# Substitutions in a minibinder against hydroxymethylpyrimidine kinase

The target is hydroxymethylpyrimidine kinase, an enzyme of thiamine biosynthesis. The site examined here spans several strands and the helices and loops around them, with a mix of nonpolar and charged side chains.

Target sequence: MQADLMTLSALGCHALTVVTAVTVQDSAGVEEVVPMDDDLLVDQARVLLADMPVAAFKIGVMGSIENIAAIAEIISDYPDVPVVLDPVLSSGRGDELADEDMVIALQELLLPLTTVLTPNSLEARRLAQADDDDDDGGDFADEDDLDDDDESAQDDHRGVATPSLDQCARQLIAAGCGHVLLTGTHESTARVANVLYGPSGVIRRDEWDRLPGSYHGSGCTLASAVAAWLAHGLDIGEAVHAAQEYTWRTLEAGFRPGMGQHLPDRFFFLRERHAAAAGGAADEGDGDDA

Starting minibinder, 94 residues: GLVIVAPGGPNGGIPADSDDDPNLSPEQRRFNQLFRRLMFLLVDFDPHSAAQRAEARALIRELEALADKVSEYSLDAFYYAIDDFDDKVRRAAQ

Here is the predicted structure of the unmutated complex.
């Protein structure tokens, strides 16, 4: 929620939050997720939606199947409003935040209502599982090496190929999702690739320099930035590009508040402006002329 | 969480169109119109186009002239847009 509010505010939007779950977390990870009652979630949303116009929805951690169903019902009343889903199936440390029943609920109830899904590679694979139970992905003992074996889809020597990320994205679109922004698809390079898929295939590929360190909240920042630009009326390709530029700038300016991960600096552009104004004011005889 | 994204508040952000909000000052209304044009220009902006650079600079000058008469939310969003423009031009010159 904090990441969403800061990002949306920084990009000129007004963010109205509906609390779906309370998280116990710090900069190192998430220790607990406590879902809100779905009736209270609905009451929060309906009061806000009756009071103010809506230009986009951004969905993150939901906490329960009941909350997933409640959100789906709410947003289905607004079919012309873009929906950004950040599936958040695990924390940045790998803590599982969604069990299999929640994943099924996401697939069945929210994907068909989603304008842009923002999964990482693990989330895309997990959400795209239509039929196969526990493919080779289930043998994870060595799968710290997943980077090695995230090859093209045709390579699994076990006879049933592990789907490529391209195939996962196409399966998600076939399941009713409008667009998939697949994040962080390169595993062993100095660059990170993000790929936007639409109904006709790949719309854009963007590459970014991999920043040193570990960052918390970059996925939330990206998803909320996409929602911000969609709310401003940009098309999907434009919104996704602008959101990635903003997100990368927040990571480049990022900071480490505690002993855990770095955080994005969502107001990086204001620090430079305030520093310049203070230097100009200190110099002062010319402020009136500028 | 579920986040409902509204256009900027009554004094801030970039409303899709102000809907003739009677509480907006003429200066805030003009600012919102110009800022929306700037943001549409900056999406897929070509920093090698002299015409687009000139258009962006002209919009920024008009917005700066209104800056002391608009909400803090509008200024925060505007400062991001200025930084985005400057960065795109700077990177293209390298």
């Amino acid at each position: 929620m904090q990441a969403d509010l800061m990002t949306l505010s920084a990009l000129g939007c007004h963010a109205l939050t509906v609390v779906t779950a309370v998280t116990v977390q710090d900069s190192a990870g998430v220790e607990e997720v406590v879902p809100m009652d779905d009736d209270l979630l609905v009451d929060q949303a309906r009061v806000l939606l009756a009071d103010m116009p809506v230009a986009a929805f951004k969905i993150g951690v939901m906490g329960s199947i009941e909350n997933i169903a409640a959100i789906a019902e709410i947003i289905s009343d607004y079919p012309d409003v873009p929906v950004v889903l950040d599936p958040v199936l695990s924390s940045g440390r790998g803590d599982e935040l969604a069990d299999e029943d929640m994943v099924i609920a996401l697939q069945e109830l929210l994907l068909p209502l989603t304008t842009v899904l923002t999964p990482n590679s693990l989330e895309a694979r997990r959400l795209a599982q239509a039929d196969d139970d526990d493919d080779d992905g289930g043998d994870f003992a060595d799968e710290d090496d997943l980077d090695d074996d995230d090859e093209s889809a045709q390579d699994d020597h076990r006879g049933v190929a592990t789907p490529s990320l391209d195939q996962c994205a196409r399966q998600l679109i076939a399941a009713g999702c409008g667009h998939v922004l697949l994040t962080g698809t390169h595993e062993s390079t100095a660059r990170v690739a993000n790929v936007l898929y639409g109904p006709s295939g790949v719309i854009r590929r963007d590459e970014w320099d991999r920043l040193p360190g570990s960052y918390h909240g970059s996925g939330c920042t990206l998803a909320s930035a996409v929602a911000a630009w969609l709310a401003h009326g940009l098309d999907i390709g434009e919104a996704v590009h602008a959101a990635q530029e903003y997100t990368w700038r927040t990571l480049e300016a990022g900071f480490r508040p505690g002993m855990g991960q770095h955080l994005p600096d969502r107001f990086f552009f204001l620090r430079e402006r305030h520093a310049a104004a203070a230097g100009g004011a200190a110099d002062e005889g010319d402020g009136d002329d500028a | 969480g579920l986040v409902i994204v509204a256009p900027g508040g009554p004094n801030g952000g970039i409303p899709a169109d102000s809907d003739d909000d009677p509480n907006l000052s003429p200066e805030q209304r003009r600012f919102n119109q110009l800022f929306r044009r700037l943001m549409f220009l900056l999406v897929d902006f070509d920093p090698h186009s002299a015409a687009q650079r000139a258009e962006a600079r002209a919009l920024i000058r008009e917005l700066e002239a209104l800056a002391d008469k608009v909400s803090e939310y509008s200024l925060d969003a505007f400062y991001y847009a200025i930084d985005d423009f400057d960065d795109k031009v700077r990177r293209a010159a390298q």

All structures and binding effects are computed, not measured, and may be mistaken. Each round makes substitutions in the parent, the best binder so far. The first parent is the starting design, whose placement on the target is uncertain.

## Round 1: L2D and V5D

The L2D/V5D variant's predicted engagement with the target remains about steady. Both substitutions replace nonpolar side chains in the binder's N-terminal strand with carboxylates. Binder D2 finds no lasting partner, and binder D5 lies near target D4, where like charges may repel. Neither is kept.

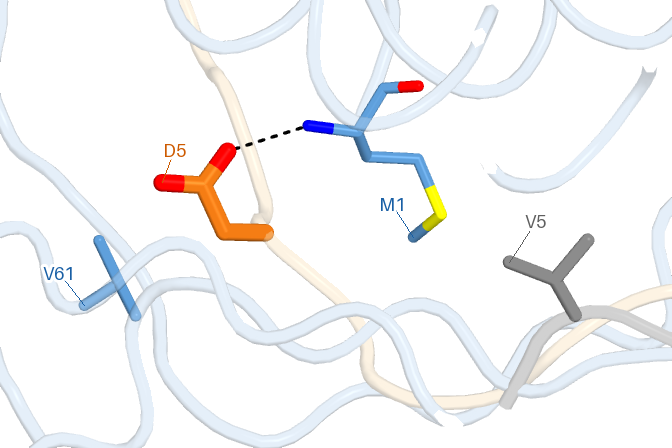
V5D with the parent overlaid on the new pose, showing the old side chain in gray, the new one in orange and target M1 and V61 in blue. Throughout, dashed lines are the polar contacts of just the one model drawn; the description keeps to bonds found in a majority of the models.

## Round 2: Y79M and K88R

Y79M with K88R roughly ties the parent in predicted binding. Both positions lie in the binder's fourth helix. Methionine removes an aromatic ring and makes no consistent contact, while arginine retains a positive charge close to the similarly charged target R249. The parent stands.

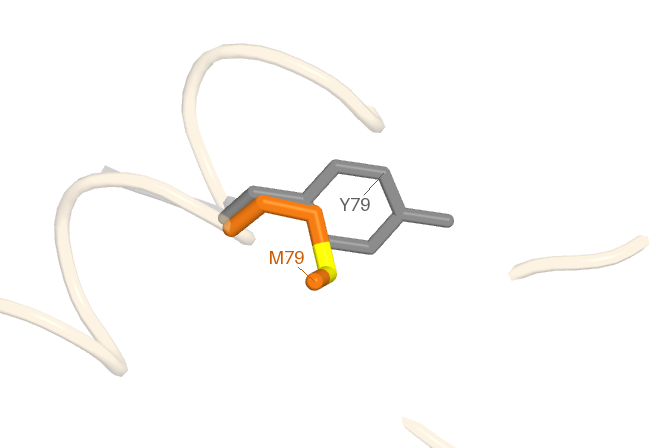
Y79M with the parent overlaid on the new pose and no target residue near enough to draw.

## Round 3: V3L and G9R

The sequence containing V3L and G9R is predicted to bind about as tightly as the parent. Leucine enlarges a strand side chain, and arginine adds charge at a flexible loop position. The binder's placement stays unresolved, so no contacts can be assigned, and the pair is dropped.

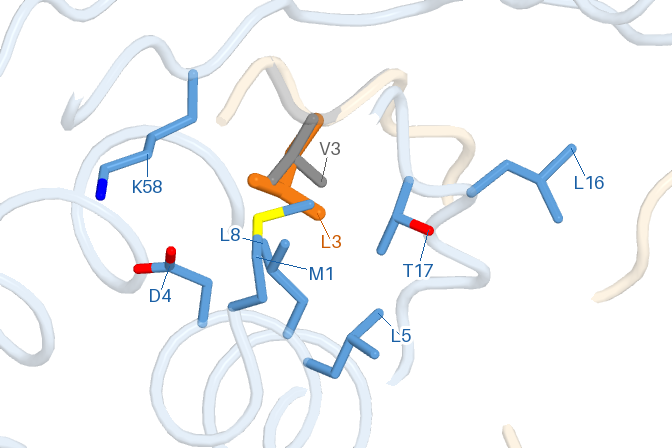
V3L among target M1, D4, L8, L16 and K58.

## Round 4: V43Y

According to the structural model, V43Y leaves binding essentially unaffected. Tyrosine offers a large ring and a hydroxyl group in the loop after the binder's second helix, but it forms no persistent contact with the target. Valine stays.

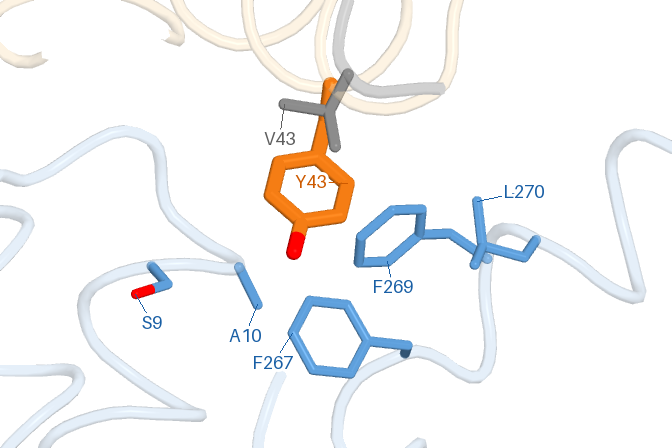
V43Y with target S9, A10, F267, F269 and L270, the parent overlaid on the new pose.

## Round 5: V5L and Y79L

With V5L and Y79L in place, the binder is expected to bind much as before. One leucine adds bulk to the strand, and the other replaces a ring in the fourth helix. Neither parent nor variant has a dependable pose to interpret, and the parent is retained.

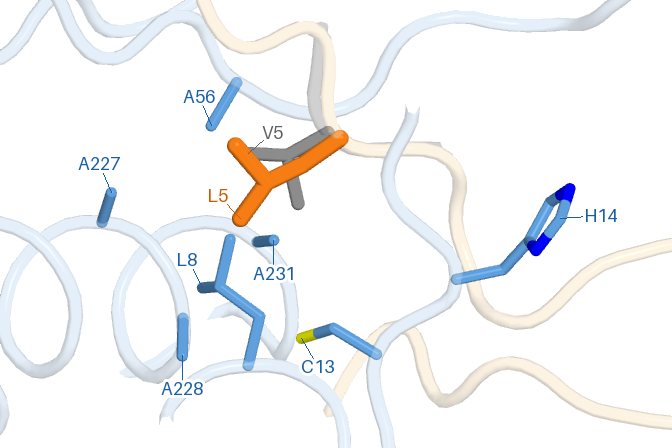
V5L among target L8, C13, A56, A227 and A231.

## Round 6: I4S and M39F

The I4S/M39F variant's predicted engagement with the target fades. Serine replaces a nonpolar, strand-favoring isoleucine, while phenylalanine puts a rigid ring in place of a flexible chain in the second helix. Either could be responsible, and without a reliable pose the contacts offer no explanation. Both are discarded.

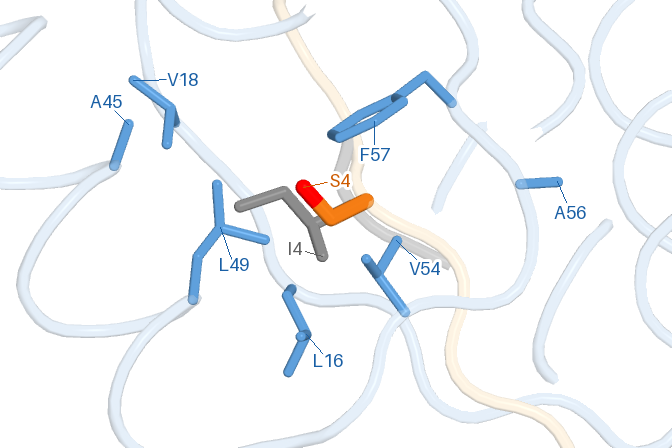
I4S among target L16, V18, L49, V54 and F57.

## Round 7: D44P and D76M

D44P with D76M holds a large advantage over the parent in predicted binding. The binder now takes a defined position. Its M76, in the fourth helix, nestles against target A10, F267, F269 and L270, a nonpolar patch that should suit methionine far better than a charged aspartate. Binder P44, in a loop, only grazes target E238.

These contacts suggest a larger role for M76, but the round does not separate the substitutions. Both enter the new parent.

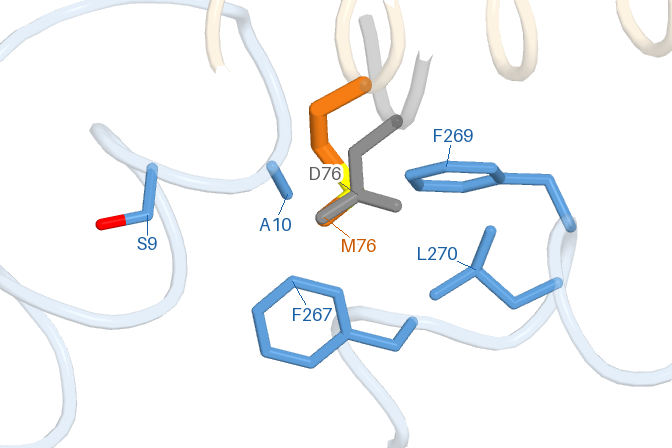
D76M with target S9, A10, F267, F269 and L270.

## Round 8: G1Y and N11W

The sequence containing G1Y and N11W is predicted to bind with nearly unchanged tightness. Binder G1 makes backbone hydrogen bonds to target T20, G60 and V61. Tyrosine keeps these and adds packing against target M1 and V19. In a binder loop, W11 reaches target H232, where N11 had no regular partner, while binder V3 loses contact with target A15. The added aromatic surface brings no evident net benefit and is not carried forward.

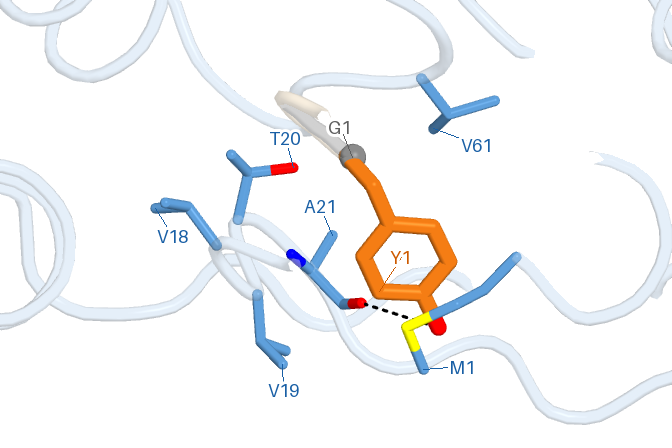
G1Y with target M1, V19, T20 and V61.

## Round 9: V5A and D84H

In the structural model, V5A with D84H leaves binding about the same. Alanine preserves valine's contacts with target L8, C13 and A56 and its backbone pairing with target A55 and A56. In the fourth helix, histidine rests against target E245, replacing an aspartate that shared that residue's charge.

Binder A6 gains contact with target L16, but binder V3 and I4 lose target A15 and L48, respectively. Gains and losses may cancel, and the parent stays.

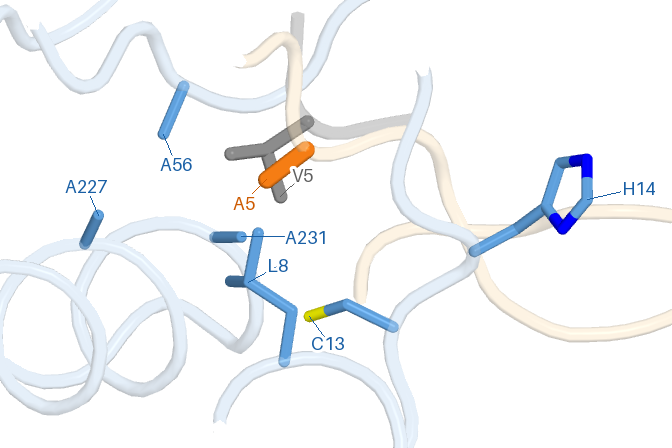
V5A among target L8, C13, H14 and A56.

## Round 10: Y80K

Once Y80K is introduced, the binder is predicted to bind more loosely. In the parent, Y80 extends from the fourth helix into a largely aromatic pocket of target L11, W229, Y246, F268 and F269. With lysine the pose shifts, and binder K80 instead hydrogen-bonds to the backbone of target D77 and lies against target Y78.

Binder M39, V43 and Y73 also lose their respective contacts with target W229, E238 and C13. The pocket probably accommodates a slender, charged side chain poorly. Tyrosine is retained.

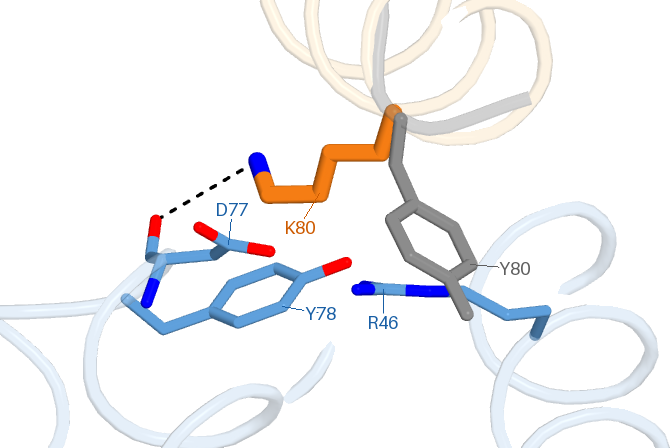
Y80K with target R46, D77 and Y78, the parent overlaid on the new pose.

## Round 11: Y73H

The Y73H variant's predicted engagement with the target fades sharply. Binder Y73, in the fourth helix, lies across target G12, C13 and H14 and hydrogen-bonds to that histidine. Binder H73 maintains no contact. Its smaller, more polar ring may lack the reach to combine packing with hydrogen bonding here, and the substitution is dropped.

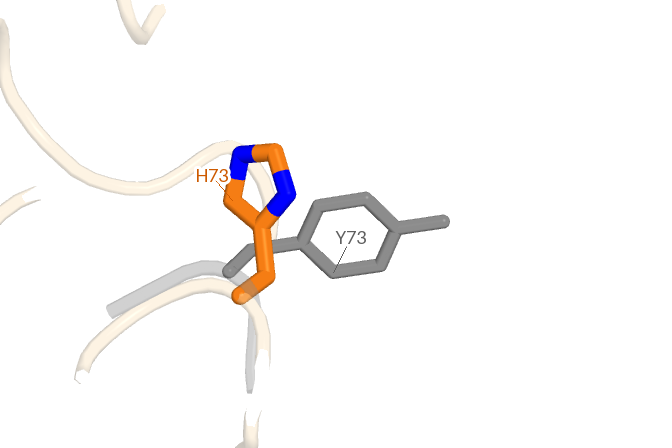
Y73H with the parent overlaid on the new pose and no target residue within drawing range.

## Round 12: Y80L

Y80L is at a large disadvantage to the parent in predicted binding. Tyrosine occupies the pocket around target W229, Y246 and F268, whereas the leucine variant cannot be placed reliably at all. Together with Y80K, this suggests that nonpolar character alone is insufficient and that the size or flat aromatic shape of tyrosine matters. The parent is unchanged.

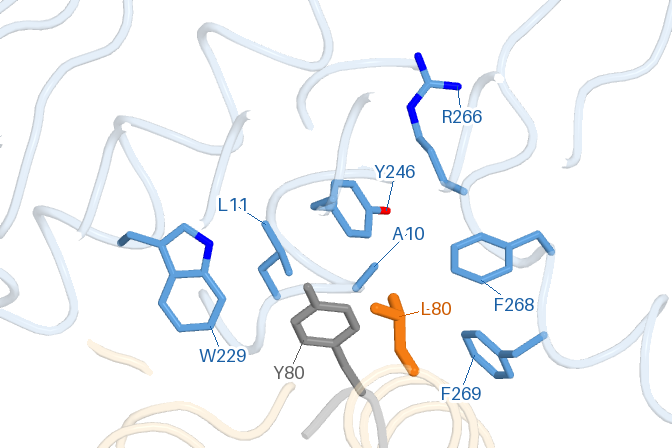
Y80L among target L11, W229, Y246, F268 and F269.

## Round 13: A6G and P15A

The sequence containing A6G and P15A is expected to bind about as tightly as the parent. At the end of the binder's strand, glycine keeps the backbone hydrogen bond with target H14 but gives up alanine's packing against it. Binder loop position 15 stays peripheral, brushing target P53 as proline and target A231 and H232 as alanine.

Binder V3 trades contact with target A15 for K58, and binder I4 stops packing against target L16. Neither substitution is kept.

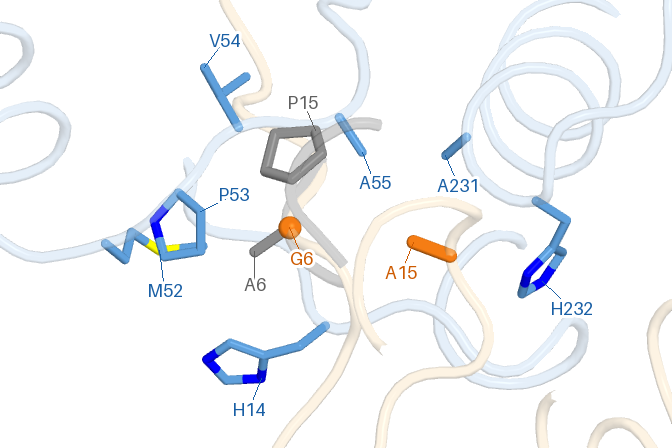
A6G and P15A with target H14, P53, A231 and H232.

## Round 14: F40R

According to the structural model, F40R greatly increases binding. Binder F40, in the second helix, leans on target L234. Arginine instead lies along target E238, forms a salt bridge with it and hydrogen-bonds to the backbone of target G233. Binder M39 picks up contact with target L234.

The gain plausibly arises because arginine's long, positively charged side chain serves both a carboxylate and a backbone carbonyl while the nearby leucine stays covered. This variant becomes the parent.

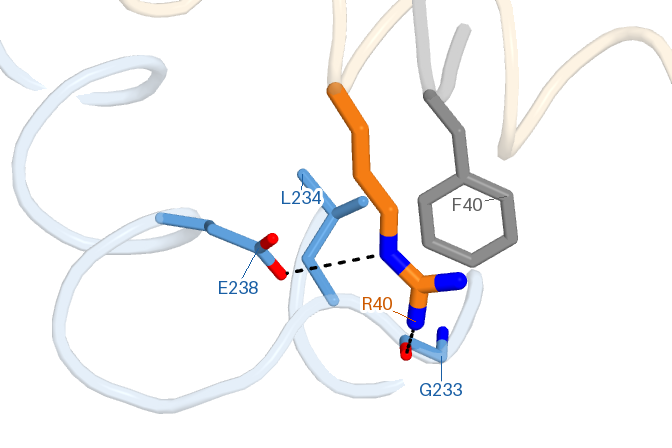
F40R with target G233, L234 and E238.

## Round 15: P7A and P44D

With P7A and P44D in place, the binder is predicted to bind more tightly. Just beyond the binder's strand, P7 touches target A55. Alanine keeps that contact and adds packing and a backbone hydrogen bond with target P53, perhaps because it has the amide hydrogen that proline lacks. P44D restores the starting aspartate, exchanging a glancing contact with target H241 for a salt bridge to target R204.

Binder V3 loses target L8 and A15, and binder V43 loses target A242. Either substitution could account for the net gain, and both pass into the new parent.

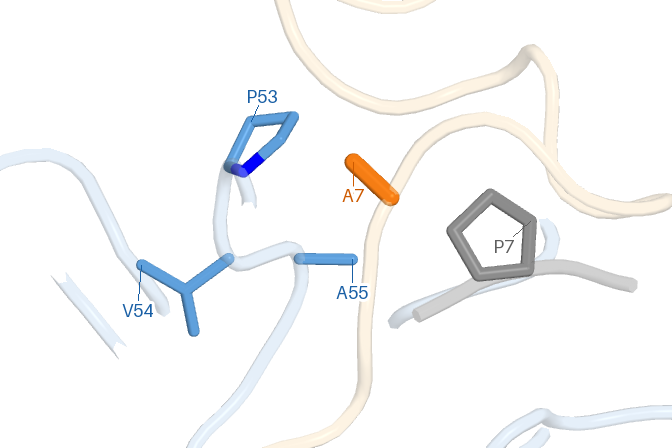
P7A with target P53, V54 and A55, the parent overlaid on the new pose.

## Round 16: D87E

The D87E variant's predicted engagement with the target holds roughly steady. Binder D87, in the fourth helix, forms a salt bridge with target R249. The longer glutamate still touches that arginine but loses the bridge and approaches the like-charged target E272. The contacts look less favorable than the outcome, so this bridge may contribute little. Aspartate stays.

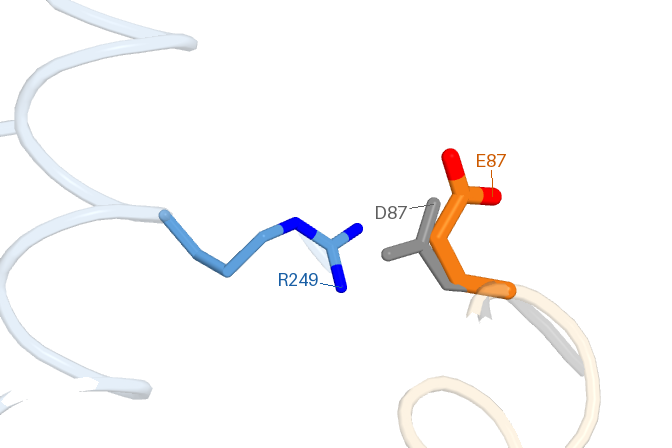
D87E beside target R249.

## Round 17: I4M

I4M and the parent are about level in predicted binding. Like isoleucine, methionine pairs its backbone with target L16 and sits among target L16, L48, L49, V54 and F57. Binder V5, A6 and I14 gain contacts with target A231, L16 and H232, respectively, without evident benefit. This strand position appears to accept either large nonpolar side chain, and the parent is kept.

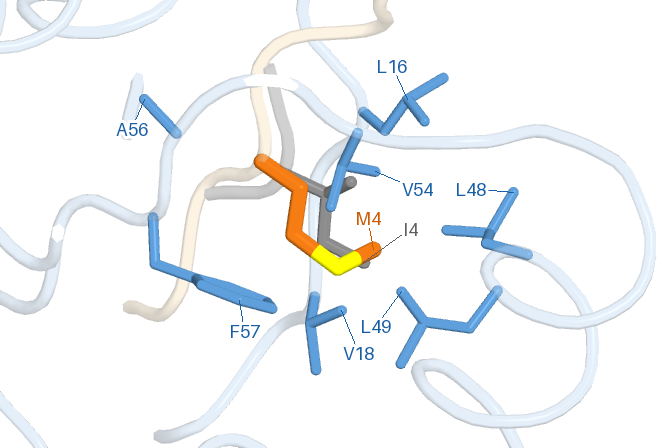
I4M among target L16, L48, L49, V54 and F57.

## The best design and what the target favors

The round 15 variant ranks highest, with predicted binding far better than the start's and a confidently modelled interface. It differs from the start by P7A, F40R and D76M.

Final sequence: GLVIVAAGGPNGGIPADSDDDPNLSPEQRRFNQLFRRLMRLLVDFDPHSAAQRAEARALIRELEALADKVSEYSLMAFYYAIDDFDDKVRRAAQ

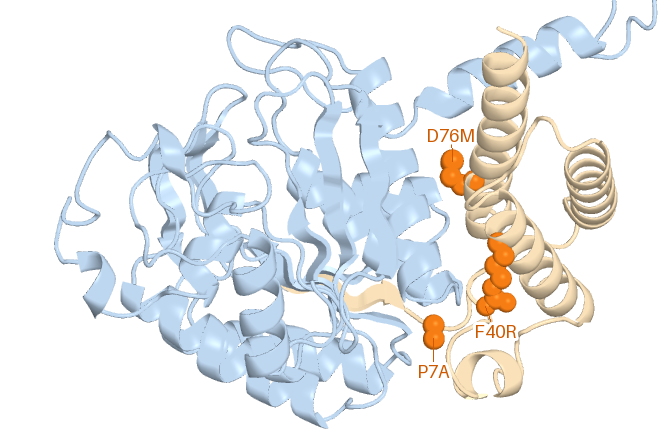
The whole final complex, with the target pale blue, the binder pale orange and side chains that differ from the start as orange spheres.

The predictions favor a binder whose residues 1 to 7 hydrogen-bond through their backbone to target segments H14 to T20 and P53 to V61. Nonpolar side chains at binder positions 2, 4 and 5 supply the packing, with some latitude in shape. Alanine at 7 and aspartate at 44, facing target R204, are jointly preferred to prolines.

On the binder's fourth helix, the predictions favor tyrosine at 73 against target H14, tyrosine at 80 in the aromatic pocket, and nonpolar methionine at 76, although the last is never tested alone. On the second helix, they favor arginine at 40 opposite target E238, with binder M39 covering target W229 and L234. Binder D83, K88 and R91 add salt bridges to target R249, E245 and E252, respectively, though their individual worth is unknown.

The clearest changes to avoid are histidine at binder position 73 and lysine or leucine at 80, and I4S combined with M39F is also disfavored. Extra aromatic bulk at binder positions 1 and 11 adds contacts without improving predicted binding.